Changing an antibody Fv against an ATP synthase delta/epsilon subunit domain

The target was the ATP synthase F1 complex delta/epsilon subunit N-terminal domain-containing protein from Candidatus Kaiserbacteria bacterium: MRCVISSPTNTDTYATLRSVILPTVRGTEQVLSGHAEYITRIDSGDVRLEAEDGTVEAVPVHNAICWVSAGEVRIIL

The starting Fv, with its heavy (H:) and light (L:) chains each numbered sequentially, was: VH: EVQLVQSGAEVKKPGSSVKVSCKASGYGSDLALLHWVRQAPGQSLEWIGYIDSDEGEADYNQKFKNRATLTVDNPTNTAYMELSSLRSEDTAFYYCVNRNVVKYYWGQGTLVTVSS VL: DIQLTQSPSTLSASVGDRVTITCRASESINFYNAYRLTWFQQKPGKAPKLLMYAASKLQSGVPSRFSGSGSGTEFTLTISSLQPDDFATYYCQQYWNDKWSFGQGTKVEVK

Co-folded model of the target and the binder:
């Protein structure tokens, strides 16, 4: 699966992920391949990007909209 | 783990073109973002560009924008870098490189020699 | 395009020395204090080896004598006590906006 993190000045693309962990306003949500479509919001926190080998990168975000669809997570700042 | 296997060394004349292939295999071998980097013998690393295999879109270092073409053949999981109007200063090792979060997977490199 | 400038280009040092290499970016690569900067080590005839990511995070299996710091546009790689295995060329690399660039390299050689 992939995650795209976009702001007015930067777009980062992360491909070949095992999972994405979202610190949503409704709580922590783990997204795997095949997750149902939904839209949520992040006030503040770290998006955790997990590679196939279990390595994790944490990307701080705030005031973001998250869209999960078709094996992709889009995070718009 | 991703494995990237590149085509063999090439000798080219000035003014011609070269097309280097990079086949991905292994678990998580989606070519979604594949970068190309070159290094002339004894010189620094130089980024050429990347291709997003899912969208078919490429982006380039401005230095190479008019001479480099990055493509992908998704059925074979193979990417290509074509460089046209070759000059002697294009003599270098050419690498395909996949960045997965914090890990970098490098192809074995392809030596392209440009001489008359 | 973001340009990276390393200094010095060549550094002569002895085993046991503290070595510092600087990398300056032409534009900020700071994303909410997540710096888009990587350090590589390369020995002749070999592919680059990842040392540091996110400016200051040490890759697994890399000795703790290596450390990274910096913010905004200025970053440093430090080797606290140079070992024989550390004579090599070092590159900084940035990956802002999925576009890469490399510094021109710093060759660390025997004094």
């Amino acid at each position: 699966m992939r995650c795209v993190i976009s702001s007015p000045t930067n777009t980062d693309t992360y491909a070949t992920l095992r999972s994405v962990i979202l610190p949503t306003v409704r709580g922590t949500e783990q997204v795997l391949s095949g997750h149902a479509e939904y839209i949520t919001r992040i006030d503040s926190g770290d998006v955790r990007l997990e590679a196939e080998d279990g390595t994790v990168e944490a990307v701080p975000v705030h005031n973001a909209i998250c869209w999960v669809s078709a094996g992709e997570v889009r995070i718009i700042l | 783990e991703v494995q990237l296997v590149q085509s063999g060394a090439e000798v080219k004349k000035p003014g011609s073109s070269v097309k280097v292939s990079c086949k991905a295999s292994g678990y998580g071998s989606d070519l979604a973002l594949l970068h190309w980097v070159r290094q002339a013998p004894g010189q620094s690393l130089e980024w050429i560009g990347y291709i997003d295999s899912d969208e078919g879109e490429a982006d380039y270092n401005q230095k190479f924008k008019n001479r480099a073409t990055l493509t992908v053949d998704n059925p074979t999981n193979t990417a290509y870098m074509e460089l046209s109007s070759l000059r002697s200063e294009d003599t270098a090792f050419y690498y395909c490189v996949n960045r997965n979060v914090v890990k970098y997977y490098w192809g074995q490199g392809t030596l392209v020699t440009v001489s008359s | 395009d973001i340009q990276l400038t390393q200094s010095p280009s060549t550094l002569s040092a002895s085993v046991g020395d503290r070595v510092t290499i600087t990398c300056r970016a032409s534009e900020s690569i700071n994303f909410y204090n997540a710096y888009r900067l990587t350090w590589f080590q390369q020995k002749p005839g070999k592919a680059p080896k990842l040392l540091m990511y996110a400016a200051s995070k040490l890759q697994s299996g890399v000795p703790s004598r290596f450390s990274g710091s910096g913010s905004g546009t200025e970053f440093t790689l430090t080797i606290s006590s140079l070992q024989p295995d550390d004579f090599a060329t070092y590159y900084c690399q940035q990956y802002w906006n999925d576009k890469w660039s490399f510094g021109q390299g710093t060759k660390v050689e025997v004094k």

All structures were computer models, and their effects on binding were predicted rather than measured.

In the first round the binder was altered by H:Y27I+L:D98L, and its predicted grip on the target stayed about as it was. In CDR-H1, isoleucine gave up the packing of H:Tyr27 against target Glu52. In CDR-L3, L:Asp98 had hydrogen-bonded to target Thr13 while sitting close to the like charge of target Asp12, and leucine only grazed them. Relief of that repulsion may have offset the lost bonds, as may a new hydrogen bond from H:Asp30 to target Thr16. The starting design stayed in place.

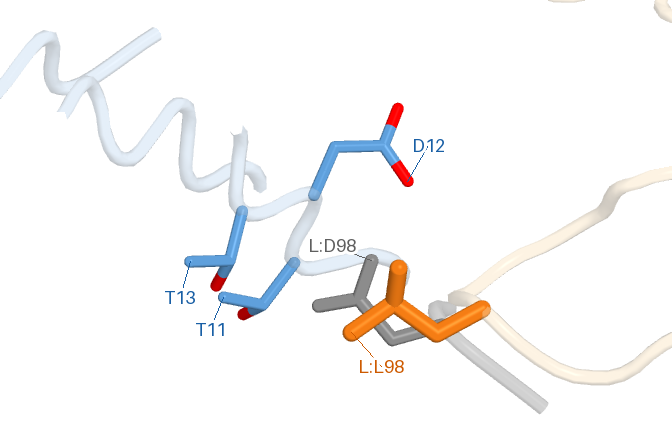
L:D98L beside target Thr11, Asp12 and Thr13, with the old side chain gray, the new one orange and the target's residues blue. Here and below, any dashes link polar atoms that lie close in one sampled model; the description keeps to bonds found in a majority of the models.

The binder bearing L:F31Y+L:A55I was predicted to perform much like the starting design. L:Phe31, in CDR-L1, had lain against a hydrophobic patch of target Ile5, Val59 and Leu77, whereas the more polar tyrosine kept only Leu77. Position 55 in CDR-L2 made no lasting contact as either residue. Neither change was kept.

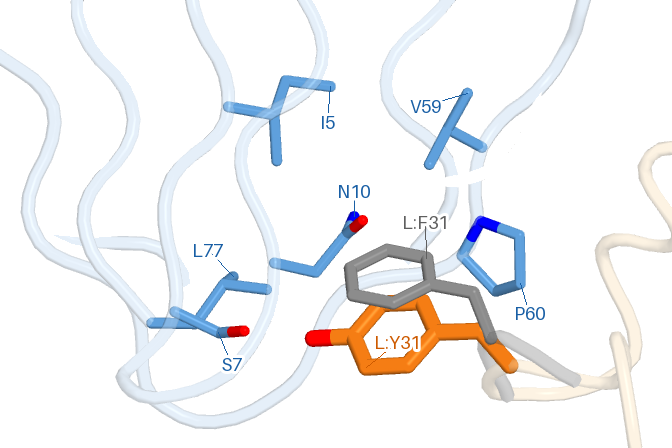
L:F31Y with target Ile5, Ser7, Asn10, Val59, Pro60 and Leu77.

Against the starting design, the H:V101E variant lost heavily on predicted affinity. H:Val101, in CDR-H3, had packed against Ala51 and Glu57 on the target's strands, and the variant could not be placed with confidence. Glutamate probably failed by bringing a negative charge into a close-packed spot beside another carboxylate. Valine stayed.

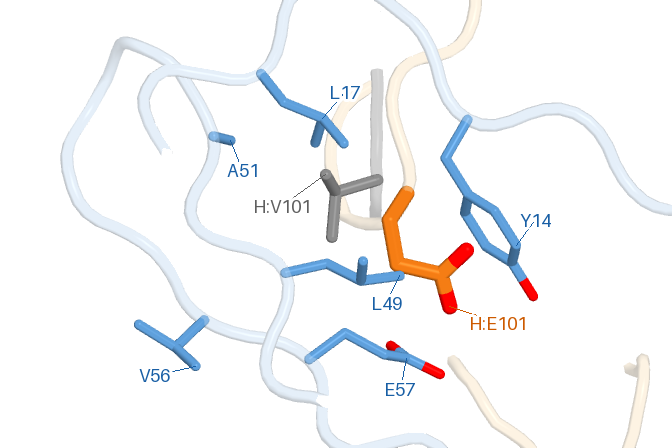
H:V101E with target Tyr14, Leu17, Leu49, Ala51, Val56 and Glu57.

Grafting H:Y27W+H:D52I onto the starting design loosened its predicted grip. H:Tyr27 had rested on target Glu52, and H:Asp52 in CDR-H2 had formed a salt bridge with target Arg2. Isoleucine cannot make that bridge, and tryptophan may have been too bulky, but without a reliable model of the complex I could blame neither alone. Both were dropped.

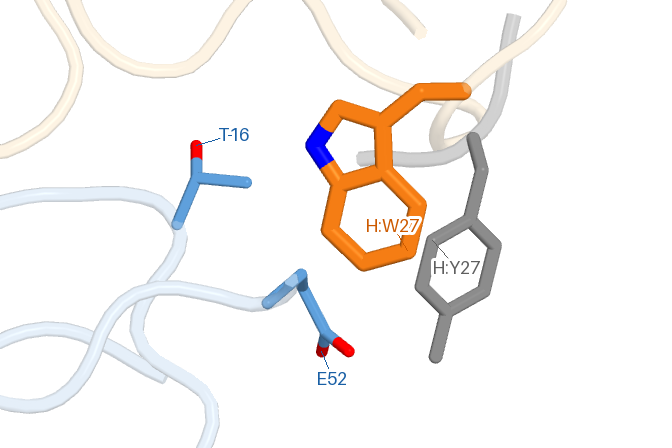
H:Y27W near target Thr16 and Glu52.

With L:F31Y alone, the complex was expected to be about as stable as before. Tyrosine again held target Leu77 and let go of Ile5 and Val59, while H:Val102 slipped off target Thr55. The hydroxyl seemed tolerable but offered no advantage on this greasy patch, and phenylalanine remained.

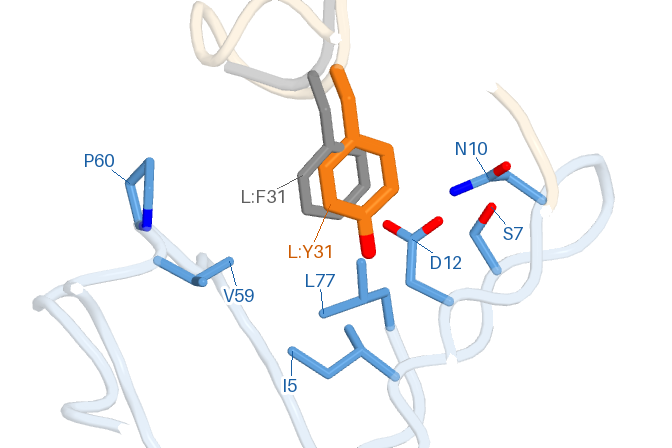
L:F31Y with target Ile5, Ser7, Asn10, Asp12, Val59, Pro60 and Leu77.

For H:N100Y, the predicted effect on binding was favorable. The asparagine in CDR-H3 had only brushed target Ala15, Thr16 and Ala51, whereas tyrosine packed against Thr16, Ala51 and Asp53. The broad ring presumably covered surface that the short amide had left unused. That apparently outweighed the loss of H:Lys103's salt bridge to target Asp53 and of H:Val102's packing on target Glu57. This became the best design so far.

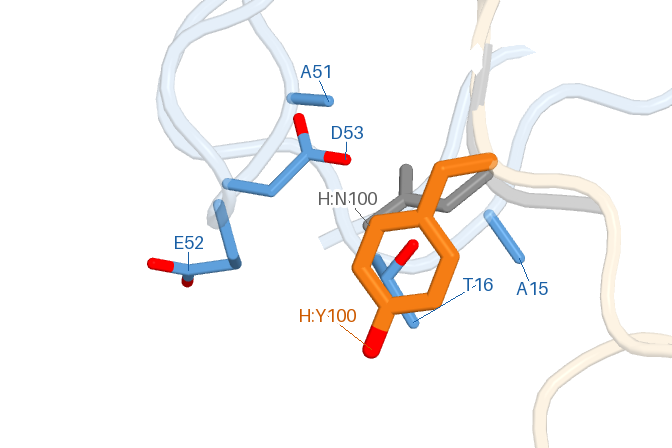
H:N100Y with target Ala15, Thr16, Ala51, Glu52 and Asp53.

The binder was next altered by L:R36S+L:D98I, which greatly loosened its predicted grip and left no trustworthy pose. L:Arg36, in CDR-L1, had formed a salt bridge with target Asp12 and a hydrogen bond with target Tyr14, while L:Asp98 had bonded to target Thr13. Since leucine at 98 had been tolerated in the first round, I suspected the loss of arginine, although isoleucine's branching could also have mattered. The pair was discarded.

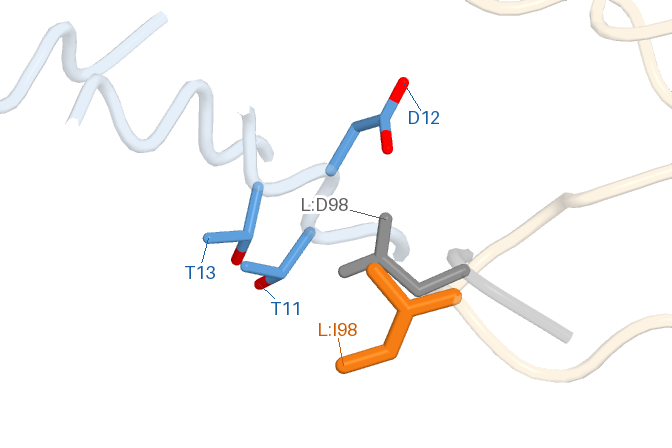
L:D98I beside target Thr11, Asp12 and Thr13.

The binder bearing H:K103R performed, in prediction, like the best design so far. The CDR-H3 lysine had by now only glancing contact with target Asp53 and Thr55. Arginine kept the charge and packed against Thr55, but L:Tyr32 lost its contact with target Pro60. This looked like an even trade, and lysine was retained.

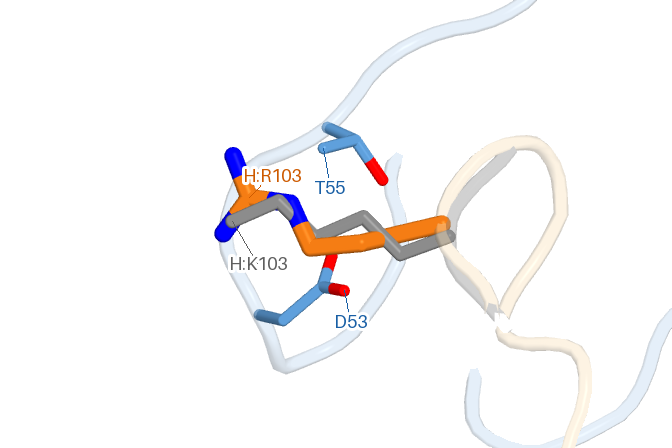
H:K103R near target Asp53 and Thr55.

Against the best design so far, the H:D54E+L:N33G variant won on predicted affinity. In CDR-H2, the longer glutamate preserved the aspartate's salt bridge to target Arg2 and also packed against it. Position 33 in CDR-L1 had no steady contact before or after, though glycine may have let the loop settle differently: L:Phe31 gained target Ser7 while L:Tyr32 left target Pro60. Either change could have been responsible, and both were carried forward.

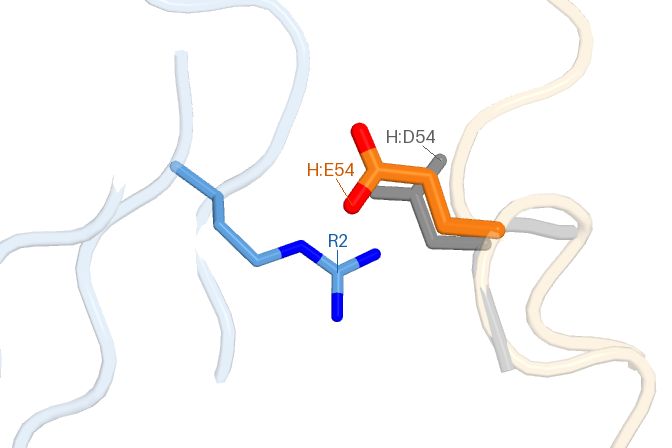
H:D54E beside target Arg2.

Grafting H:Y100N+L:L37M onto that design sharply weakened its predicted hold. Asparagine surrendered the ring's packing on target Thr16, Ala51 and Asp53, and H:Tyr105 also came away from Asp53. Contacts regained elsewhere, including a salt bridge from H:Glu55 to target Arg2, did not compensate. Neither leucine nor methionine at light-chain position 37 engaged the target, so any effect there was probably indirect. The changes were set aside.

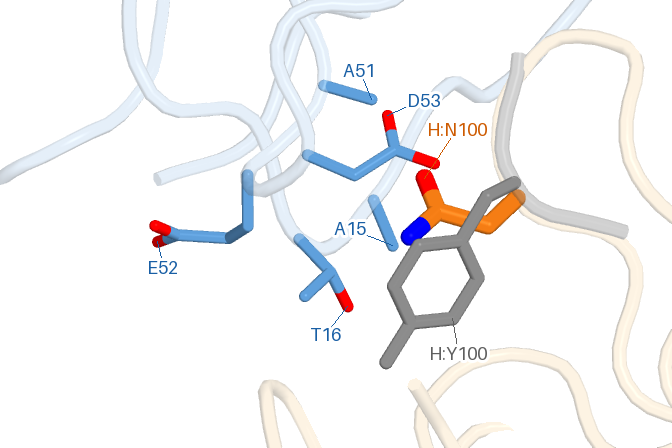
H:Y100N with target Ala15, Thr16, Ala51, Glu52 and Asp53.

With H:E55L+H:V102I, the complex was expected to be less stable. Position 55 in CDR-H2 only skimmed target Arg2 as either residue, but leucine removed a negative charge from its neighborhood. In CDR-H3, isoleucine kept valine's contact with target Thr55 and added Glu57. L:Asn97 also lost a backbone hydrogen bond to target Asp12. The contacts gave no clear explanation for the decline, and neither change was adopted.

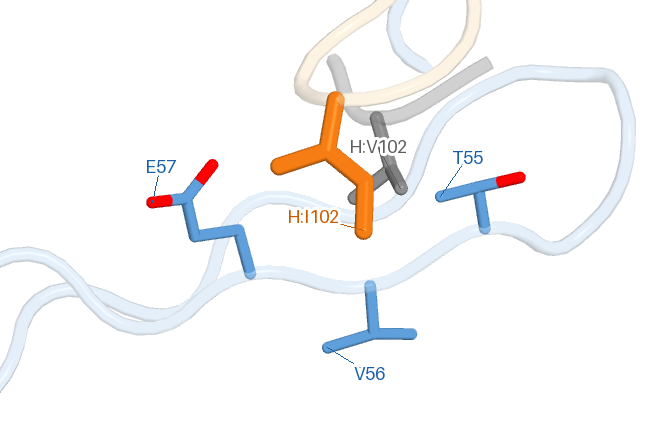
H:V102I with target Thr55, Val56 and Glu57.

For H:E54D+H:Y100N, the predicted effect on binding was unfavorable. Aspartate still formed a salt bridge with target Arg2 but no longer packed against it. Asparagine again made only light contact where the ring had been, and H:Tyr105 lost its hold on target Asp53, although H:Lys103 recovered its salt bridge there. The result agreed with the earlier evidence for tyrosine at 100 without isolating the role of position 54. H:Glu54 and H:Tyr100 both stayed.

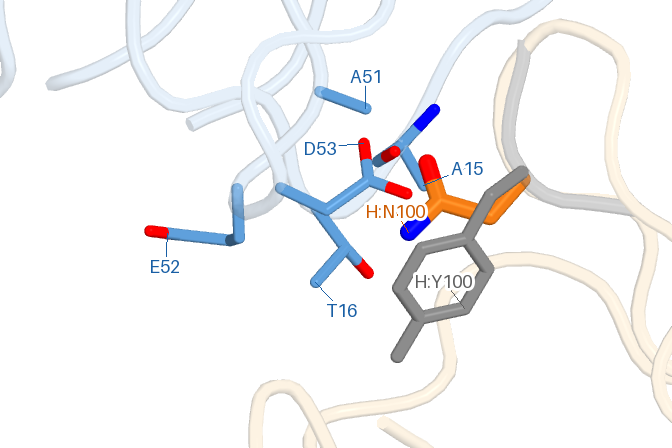
H:Y100N near target Ala15, Thr16, Ala51, Glu52 and Asp53.

The binder was then altered by H:D52P+L:Y95F, and its predicted grip was essentially unchanged. Proline exchanged the salt bridge to target Arg2 for a backbone hydrogen bond, and H:Glu54 lost that arginine too. In CDR-L3, tyrosine had grazed target Asp12 and Glu57, and phenylalanine grazed only Asp12. New packing by H:Leu33 on target Tyr14 and Ala15, and by L:Tyr32 on target Pro60, may have made up the difference. The pair was not kept.

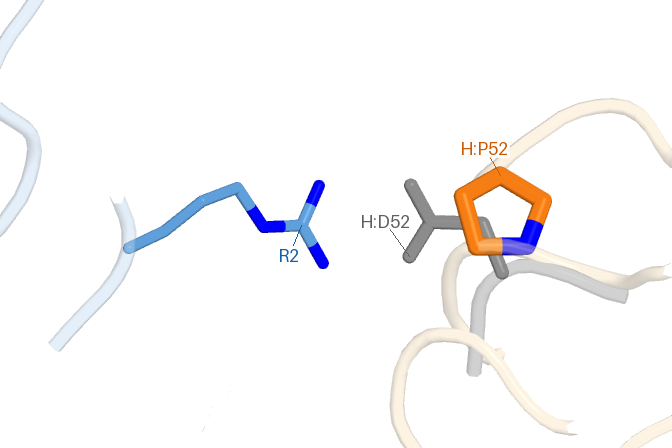
H:D52P beside target Arg2.

The binder bearing H:A32G+H:K103R was predicted to outperform the best design so far. Position 32 in CDR-H1 remained marginal, brushing target Ala15 and Thr16 as alanine, and Arg2 and Ala15 as glycine. The loop around it, however, took hold. The H:Gly28 backbone bonded to target Glu52, and H:Asp30 gained a salt bridge to target Arg2 and a backbone-to-backbone hydrogen bond with target Thr16, while H:Glu54 let go of Arg2. Arginine at 103 packed on target Thr55, as lysine had in this design. Since H:K103R alone had been neutral on an earlier background, I inferred that glycine's flexibility was the likelier cause. Both were carried forward.

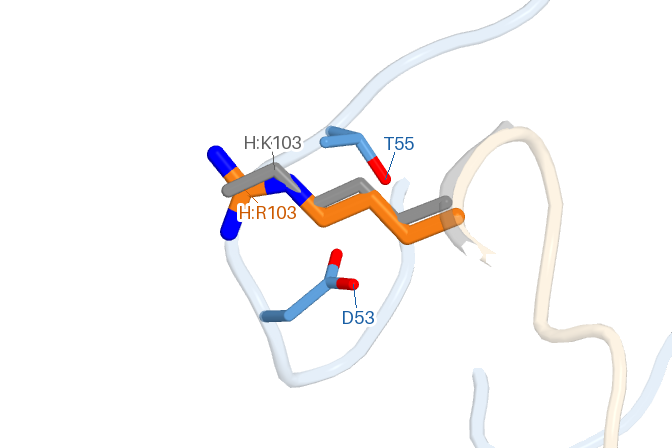
H:K103R with target Asp53 and Thr55.

Against that design, the H:G32D variant lost badly on predicted affinity. Where glycine had hardly touched the target, aspartate formed a salt bridge with Arg2, packed on Ala15 and bonded to the Thr16 backbone. Yet the bonds just gained by H:Gly28 and H:Asp30 disappeared. The new side chain seemed to take over H:Asp30's partners and unseat the loop, so its own attractive contacts came at a net cost. Glycine stayed.

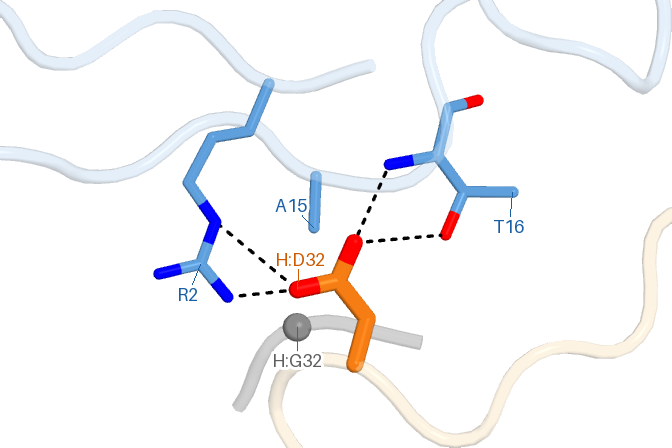
H:G32D with target Arg2, Ala15 and Thr16.

The best design overall carried H:A32G+H:D54E+H:N100Y+H:K103R+L:N33G. It had a confidently modelled interface and was predicted to bind far better than the start. Its sequence was: VH: EVQLVQSGAEVKKPGSSVKVSCKASGYGSDLGLLHWVRQAPGQSLEWIGYIDSEEGEADYNQKFKNRATLTVDNPTNTAYMELSSLRSEDTAFYYCVNRYVVRYYWGQGTLVTVSS VL: DIQLTQSPSTLSASVGDRVTITCRASESINFYGAYRLTWFQQKPGKAPKLLMYAASKLQSGVPSRFSGSGSGTEFTLTISSLQPDDFATYYCQQYWNDKWSFGQGTKVEVK

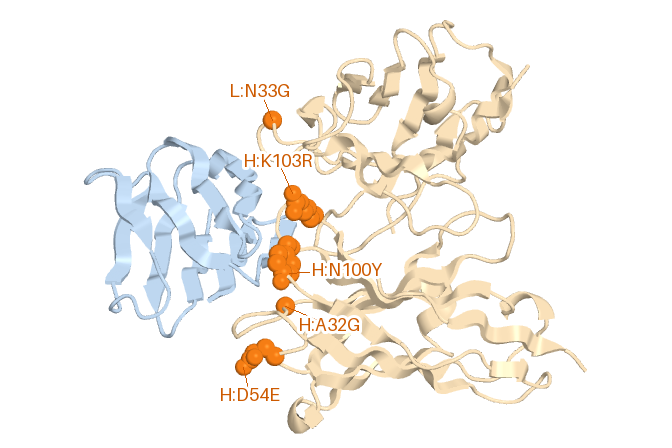
The whole final complex, with the target pale blue, the binder pale orange and the side chains that differ from the start as orange spheres.

The predictions favored a CDR-H3 that packed closely against this target. The clearest evidence was for tyrosine at H:100, covering target Thr16, Ala51 and Asp53, and for an uncharged residue such as valine at H:101, against target Leu49, Ala51 and Glu57. Positive charges at H:Arg99 and L:Arg36 met target Glu57, with L:Arg36 also reaching Asp12. Target Arg2 drew acidic partners, finally H:Asp30, H:Asp52 and H:Glu55, though these bridges shifted readily between designs. Glycine at H:32 appeared to let the CDR-H1 backbone bond to target Thr16 and Glu52.

On the light chain, an aromatic ring at L:31, either phenylalanine or tyrosine, suited the hydrophobic patch around target Leu77. L:Trp96, L:Asn97 and L:Asp98 hydrogen-bonded along the target from Thr9 to Thr13, although the first two were never varied. The predictions argued against acids at H:101 and H:32, against shrinking H:Tyr100 to asparagine and, less certainly, against removing L:Arg36. They favored a new contact only when the rest of the interface did not pay too much for it.